# Editing a minibinder against an ArsR/SmtB family transcription factor

The binder covered a largely hydrophobic surface formed by two helices, one near each end of the target chain, and their adjoining loops. The target was a metalloregulator ArsR/SmtB family transcription factor from Paracoccaceae, and the binder was an 84-residue helical minibinder.

Target sequence: MDRRFDSDLAVNFLKASGHPGRLTILRYLSTGEKSVGMLETLMETRQAAVSQQLARLRQEGLVTFRRDGKTIYYRLSDNRVAHFVDVLQDVFRD

Starting binder: SPREALVRAVELIFEAALNGAEDAAEELREAIKGLSRKKVKKLARLAQVTIDMLAEADPEKFAPQLKQLRKLLRVLRKRIKELQ

Modelled complex:
Amino acid sequence: MDRRFDSDLAVNFLKASGHPGRLTILRYLSTGEKSVGMLETLMETRQAAVSQQLARLRQEGLVTFRRDGKTIYYRLSDNRVAHFVDVLQDVFRD
Amino acid sequence: SPREALVRAVELIFEAALNGAEDAAEELREAIKGLSRKKVKKLARLAQVTIDMLAEADPEKFAPQLKQLRKLLRVLRKRIKELQ
């Protein structure tokens, strides 16, 4: 099976990586799925702002979600997105 | 500051990747002057992973971007050798 990155997904990922808010969400999700409330706490920002960024990331195919009761958990949609985010994070790690 | 230099270097890589932005090599060379060899190696890894992603997705569509990214990778690799 061909494991190529879709060219649309590659472009969408690079665009999202240039946006501080969306990049930060991608960075947190690279360590595992998270709810909006978890992201709100980690990012020290309002739920509405986090939800807006997640909606954009979902529209772009970069995240997906599952429901667990009344809580929605987001995760990265593709392991190759996670790998790239890990490399990018490492640039800023001491 | 070292963090500002890292942010700028990452921005230059992404501008090349998204738009095939030209003439970034001199600015990258300036931005990385004060960075440790370890940090420059991490930037080279980022440039390489970005090249691999675009080449895997569609090397013909992204040929202009790949050309610019490979120029930036050469700048990073040259600096790594200088810091040896």

All structures and outcomes here were computed from models of the interface, not measured. Each variant was built on the best design so far, called the parent sequence, and compared with it. Edited positions always belong to the binder.

## K38→N, L43→A, M53→K and D58→R

In helix 3, M53 lay against target F5, A10, F13, L14 and F84, L43 met target V91, and K38 grazed target D94. Loop residue D58 grazed target S7. The variant's predicted binding fell far short of the parent sequence's, with no reliable pose. Putting a charge into the hydrophobic site at position 53 was a plausible cause, though the other edits may have contributed.

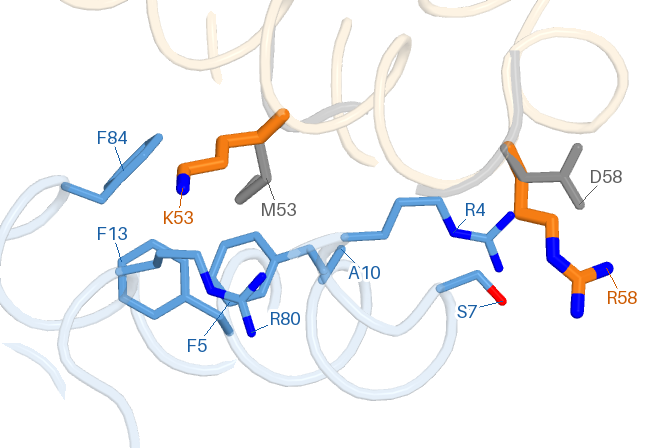
M53→K and D58→R overlaid on the parent pose, with old side chains gray, new ones orange and target residues, including F5, S7, F13 and F84, blue. The close-ups each come from a single predicted structure, whose polar contacts are dashed; only those that persist from model to model count as bonds in the text.

## R45→V

R45, in helix 3, rested on target V87. The modelled interaction kept about the strength of the parent sequence's, and the edit was not retained. Valine also reached V87, suggesting that a short nonpolar group sufficed there, although binder F14 lost contact with target L14.

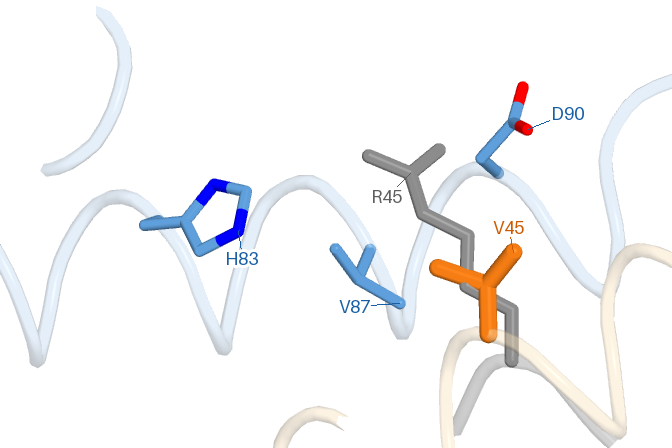
R45→V beside target H83, V87 and D90.

## V49→F and M53→F

V49, in helix 3, touched target F84 and V87, while M53 spanned both target helices. Predicted affinity increased, and this variant became the parent sequence. F49 added target H83, F53 met target A10, F13, R80 and F84, and binder R45 gained a salt bridge to target D90. The rings probably filled the hydrophobic surface more fully, though this variant did not separate their contributions.

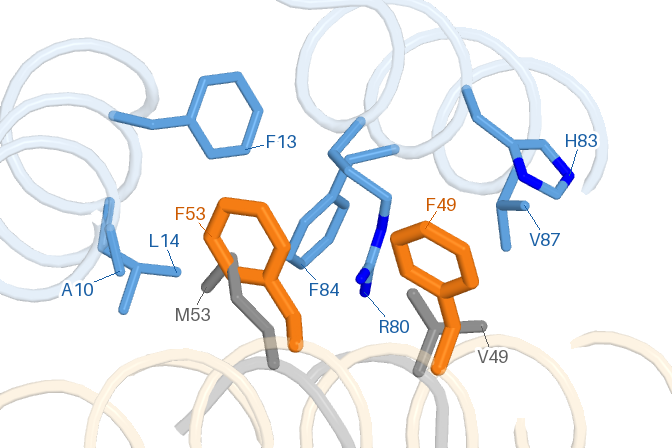
V49→F and M53→F among target A10, F13, R80, H83, F84 and V87.

## K39→Y, K42→D, L43→Q and T50→L

In helix 3, K39 and K42 hydrogen-bonded to the target's C-terminal backbone and formed salt bridges with its D94 and D90, respectively. L43 brushed target V91, and T50 touched target F84. The variant was predicted to bind far less strongly than the parent sequence and could not be placed reliably. Removing both lysines and adding an acid near an acidic tail may have been responsible.

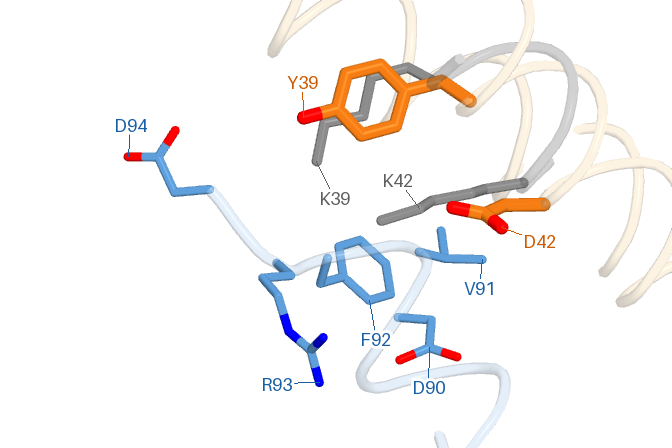
K39→Y and K42→D beside target residues D90 through D94.

## V10→I and K39→I

V10, in helix 1, touched target F92, while K39 bonded to the backbone of target V91 and R93 and paired with D94. The edits rendered the binder less potent in predicted binding. I10 added target V91, but I39 made no lasting contact and binder V7 lost target F92. The loss of lysine's polar bonds may have outweighed any extra packing.

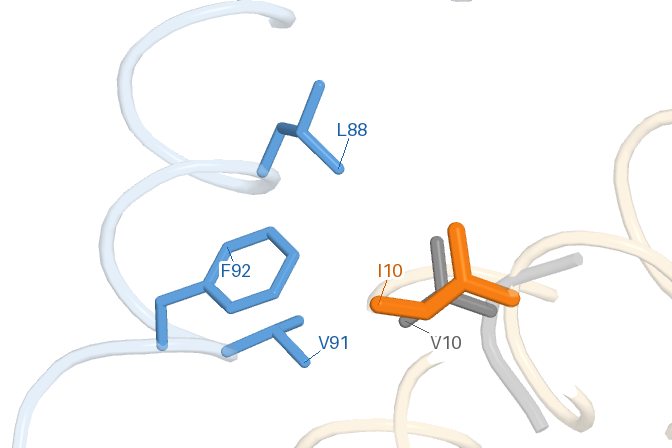
V10→I near target L88, V91 and F92.

## L46→K

L46, in helix 3, nestled among target F84, V87, L88 and V91. With lysine there, the binder was expected to hold the target far more loosely, and no dependable pose emerged. The likely reason was the cost of burying a charge among nonpolar side chains.

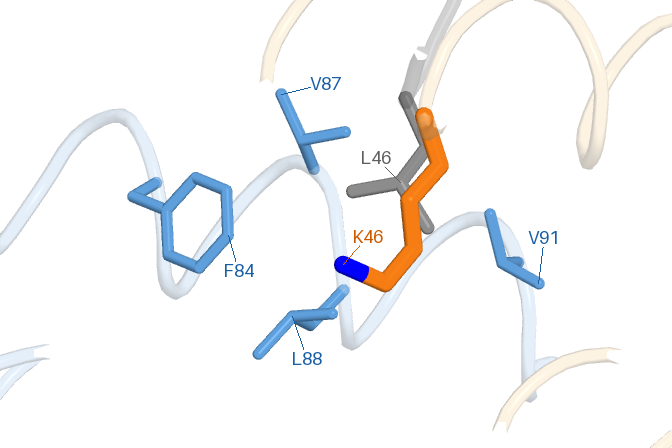
L46→K among target F84, V87, L88 and V91.

## L6→F, K39→N, F49→K and D52→Q

L6, in helix 1, touched target F92, K39 held the target's tail, and F49 covered target H83, F84 and V87. D52, in helix 3, had no regular partner. Predicted binding greatly underperformed that of the parent sequence, and the pose was uncertain. Lysine probably suited the nonpolar site at 49 poorly, but no edit could be singled out.

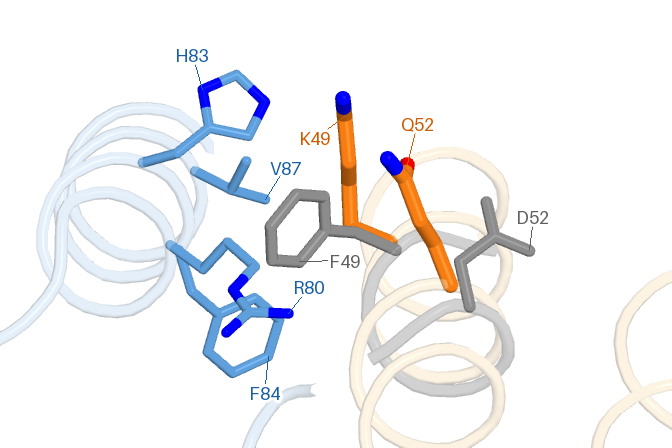
F49→K and D52→Q near target R80, H83, F84 and V87.

## R3→Y

Binder R3, in helix 1, made no persistent target contact in the parent sequence. The computed interaction gained strength, and the edit was carried forward. Y3 settled against target F92, probably extending the nonpolar cover that helix 1 gave this ring.

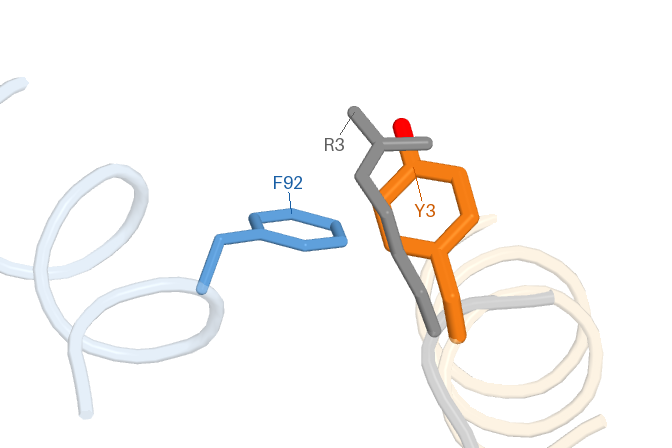
R3→Y beside target F92.

## A57→L

A57, at the end of helix 3, sat against target F5 and D6. Predicted affinity decreased sharply relative to the parent sequence. L57 kept only F5, binder F53 lost target F13, and binder E56 lost its salt bridge to target R80. The larger side chain may have wedged this end of the interface apart.

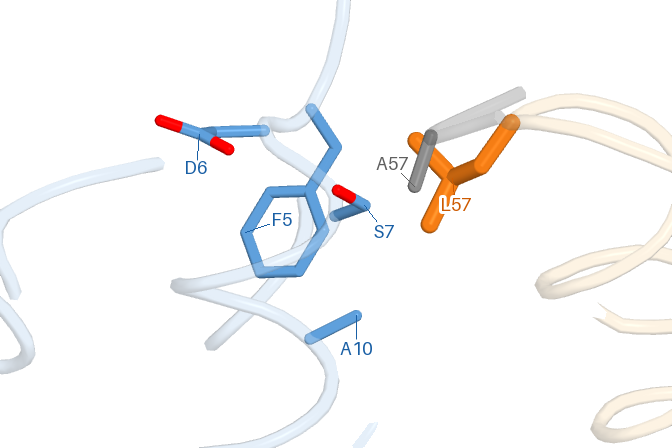
A57→L near target F5, D6, S7 and A10.

## T50→Y and E56→V

T50 touched target F84, while E56, also in helix 3, lay against target F5 and paired with target R80. In the model, the variant bound much less strongly than the parent sequence. Y50 contacted target L14 and F84 and hydrogen-bonded to target S17, but V56 touched only target R4. Binder F14 and F53 both lost target F84, so crowding by tyrosine and the missing salt bridge were both possible causes.

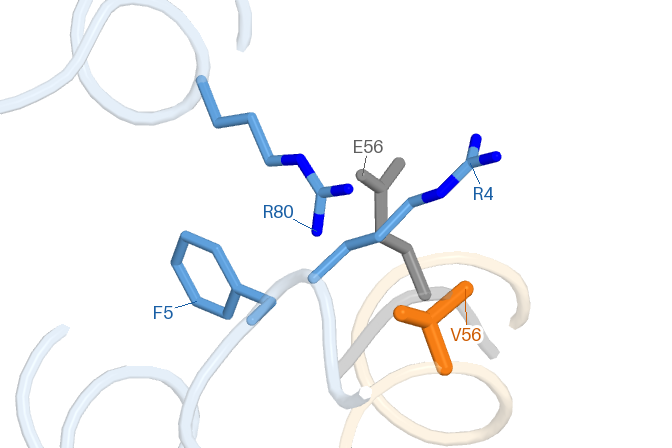
E56→V near target R4, F5 and R80.

## V10→T and F49→H

V10 leaned on target F92, and F49 on target H83, F84 and V87. The pair made the binder less potent in the prediction. H49 kept the same partners, while T10 only skimmed target L88, V91 and F92. Both replacements were more polar, which probably suited these hydrophobic patches less well.

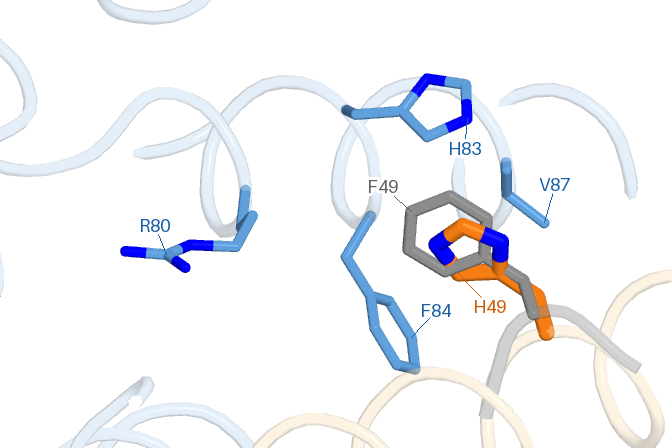
F49→H beside target R80, H83, F84 and V87.

## L6→F and K42→R

L6 touched target V91 and F92, and K42 paired with target D90 and bonded to the backbone of target D90 and R93. The variant was predicted to bind far more loosely and had no trustworthy pose. Each edit preserved chemical character but added bulk, so poor fit was possible, although no contacts were available to show it.

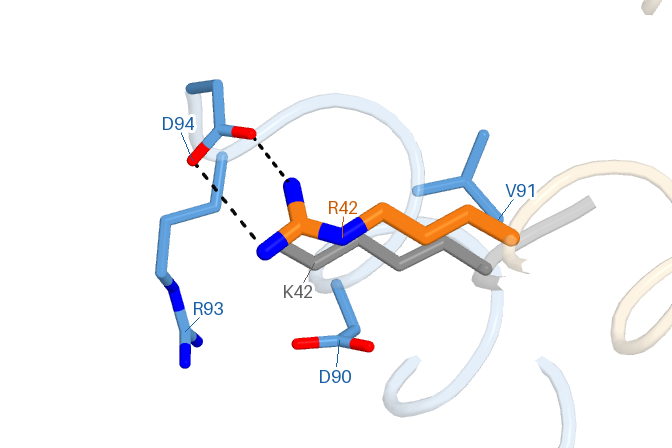
K42→R near target D90, V91, R93 and D94.

## P2→V, F14→Y, E22→P and I32→T

Binder F14, in helix 1, contacted target L14, F84 and L88. P2 in helix 1, E22 in a loop and I32 in helix 2 had no stable target contacts. The variant outperformed the parent sequence in predicted binding, and all four edits were kept. Y14 traded target F84 and L88 for a hydrogen bond to target S17, and binder L43 regained its packing on target V91. The new hydroxyl was a plausible contributor, but the other three positions, still without contacts, may have acted through the fold.

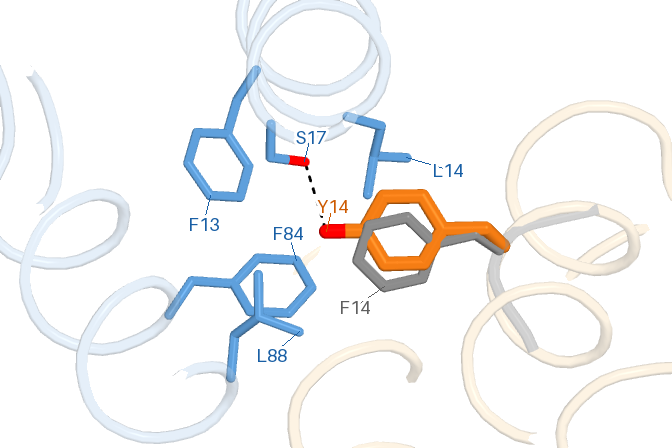
F14→Y among target F13, L14, S17, F84 and L88.

## L18→V and E56→Y

L18, in helix 1, touched target L14, and E56 engaged target F5 and R80. The modelled interaction lost much strength against the parent sequence. V18 still met target L14, while Y56 lay along target R3, R4 and F5. Losing the R80 salt bridge and the bond from binder Y14 to target S17 apparently outweighed a new bridge from binder K61 to target D8.

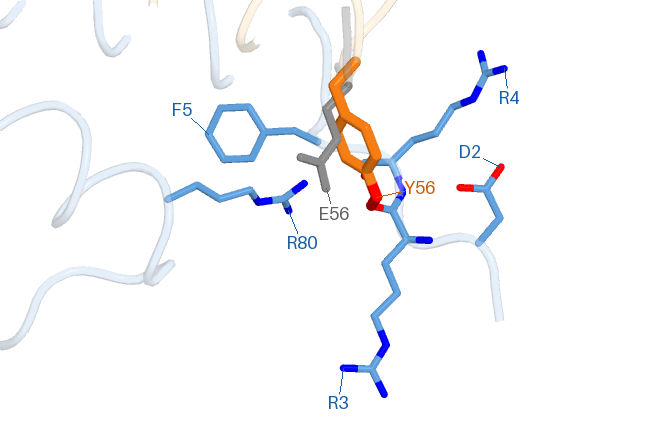
E56→Y near target D2, R3, R4, F5 and R80.

## F53→M

F53 contacted target F5, A10, F13, R80 and F84, and this edit restored the starting residue. Computed affinity decreased greatly. Methionine reached target L14 but lost R80 and F84, and binder T50 and E56 also lost packing. This isolated the value of the ring, which seemed to tie the two target helices into one binding site.

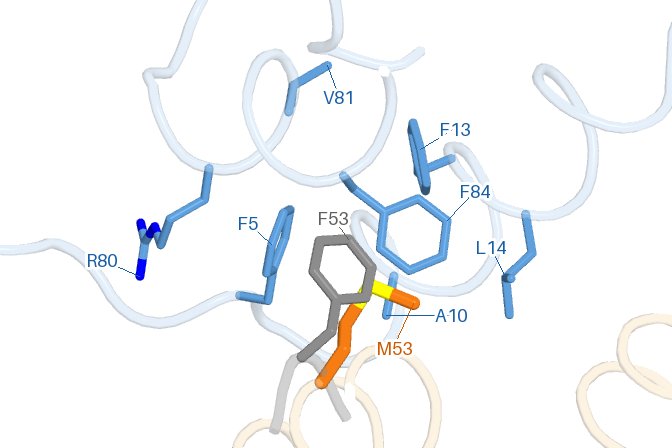
F53→M among target F5, A10, F13, L14, R80 and F84.

## K38→R

K38 hydrogen-bonded to the backbone of target D94. The variant was predicted to bind about as strongly as the parent sequence, which stayed unchanged. Arginine made the same bond, suggesting that either long basic side chain could serve.

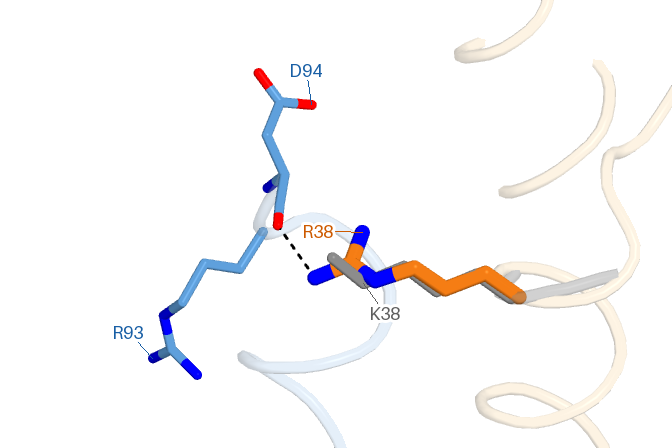
K38→R beside target R93 and D94.

## E56→D

E56 rested against target F5 and formed a salt bridge with target R80. With aspartate, modelled binding was far looser. Binder D56, A57 and D58 engaged target R3 instead, and binder K61 lost its packing on target S7. Because the charge was preserved, the shorter side chain probably lacked the reach for R80.

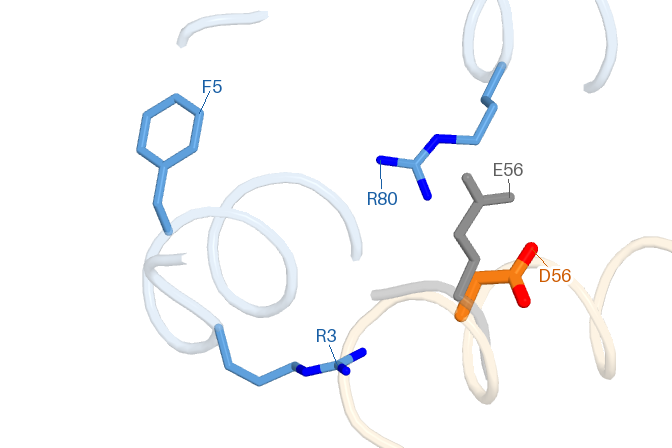
E56→D near target R3, F5 and R80.

## The final design and the target's preferences

The best design carried P2→V, R3→Y, F14→Y, E22→P, I32→T, V49→F and M53→F. It was predicted to bind far better than the starting binder, with a confidently modelled interface.

Final binder: SVYEALVRAVELIYEAALNGAPDAAEELREATKGLSRKKVKKLARLAQFTIDFLAEADPEKFAPQLKQLRKLLRVLRKRIKELQ

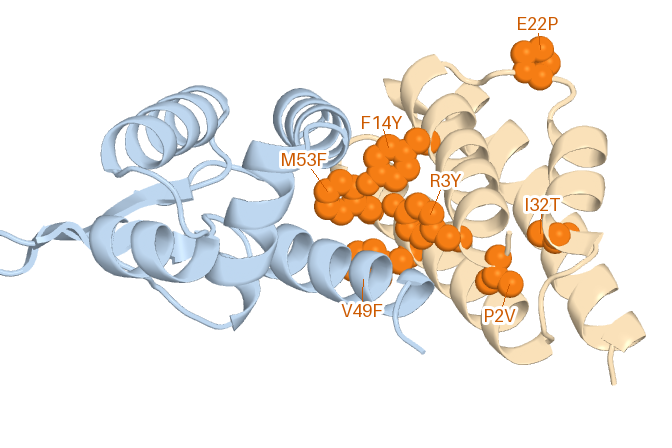
The final complex, with the target pale blue, the binder pale orange and side chains that differ from the start as orange spheres.

The predictions favored a hydrophobic center on binder helix 3, with leucine at 46 and phenylalanine at 49 and especially 53 around target F84. On helix 1, they favored tyrosine at 3 and aliphatic residues at 6, 7 and 10 around target F92. Tyrosine at 14 offered a hydrogen bond to target S17, although it was never tested alone.

At the edges, the models preferred glutamate at 56 for target R80, a small residue at 57 and, judging from combined edits, lysines at 39 and 42 for the target's acidic tail. Binder positions 38 and 45 tolerated the replacements tried. The predictions argued against charged or more polar residues in the hydrophobic center, added bulk at 57, and giving up the R80 salt bridge for contacts with the target's N-terminal tail.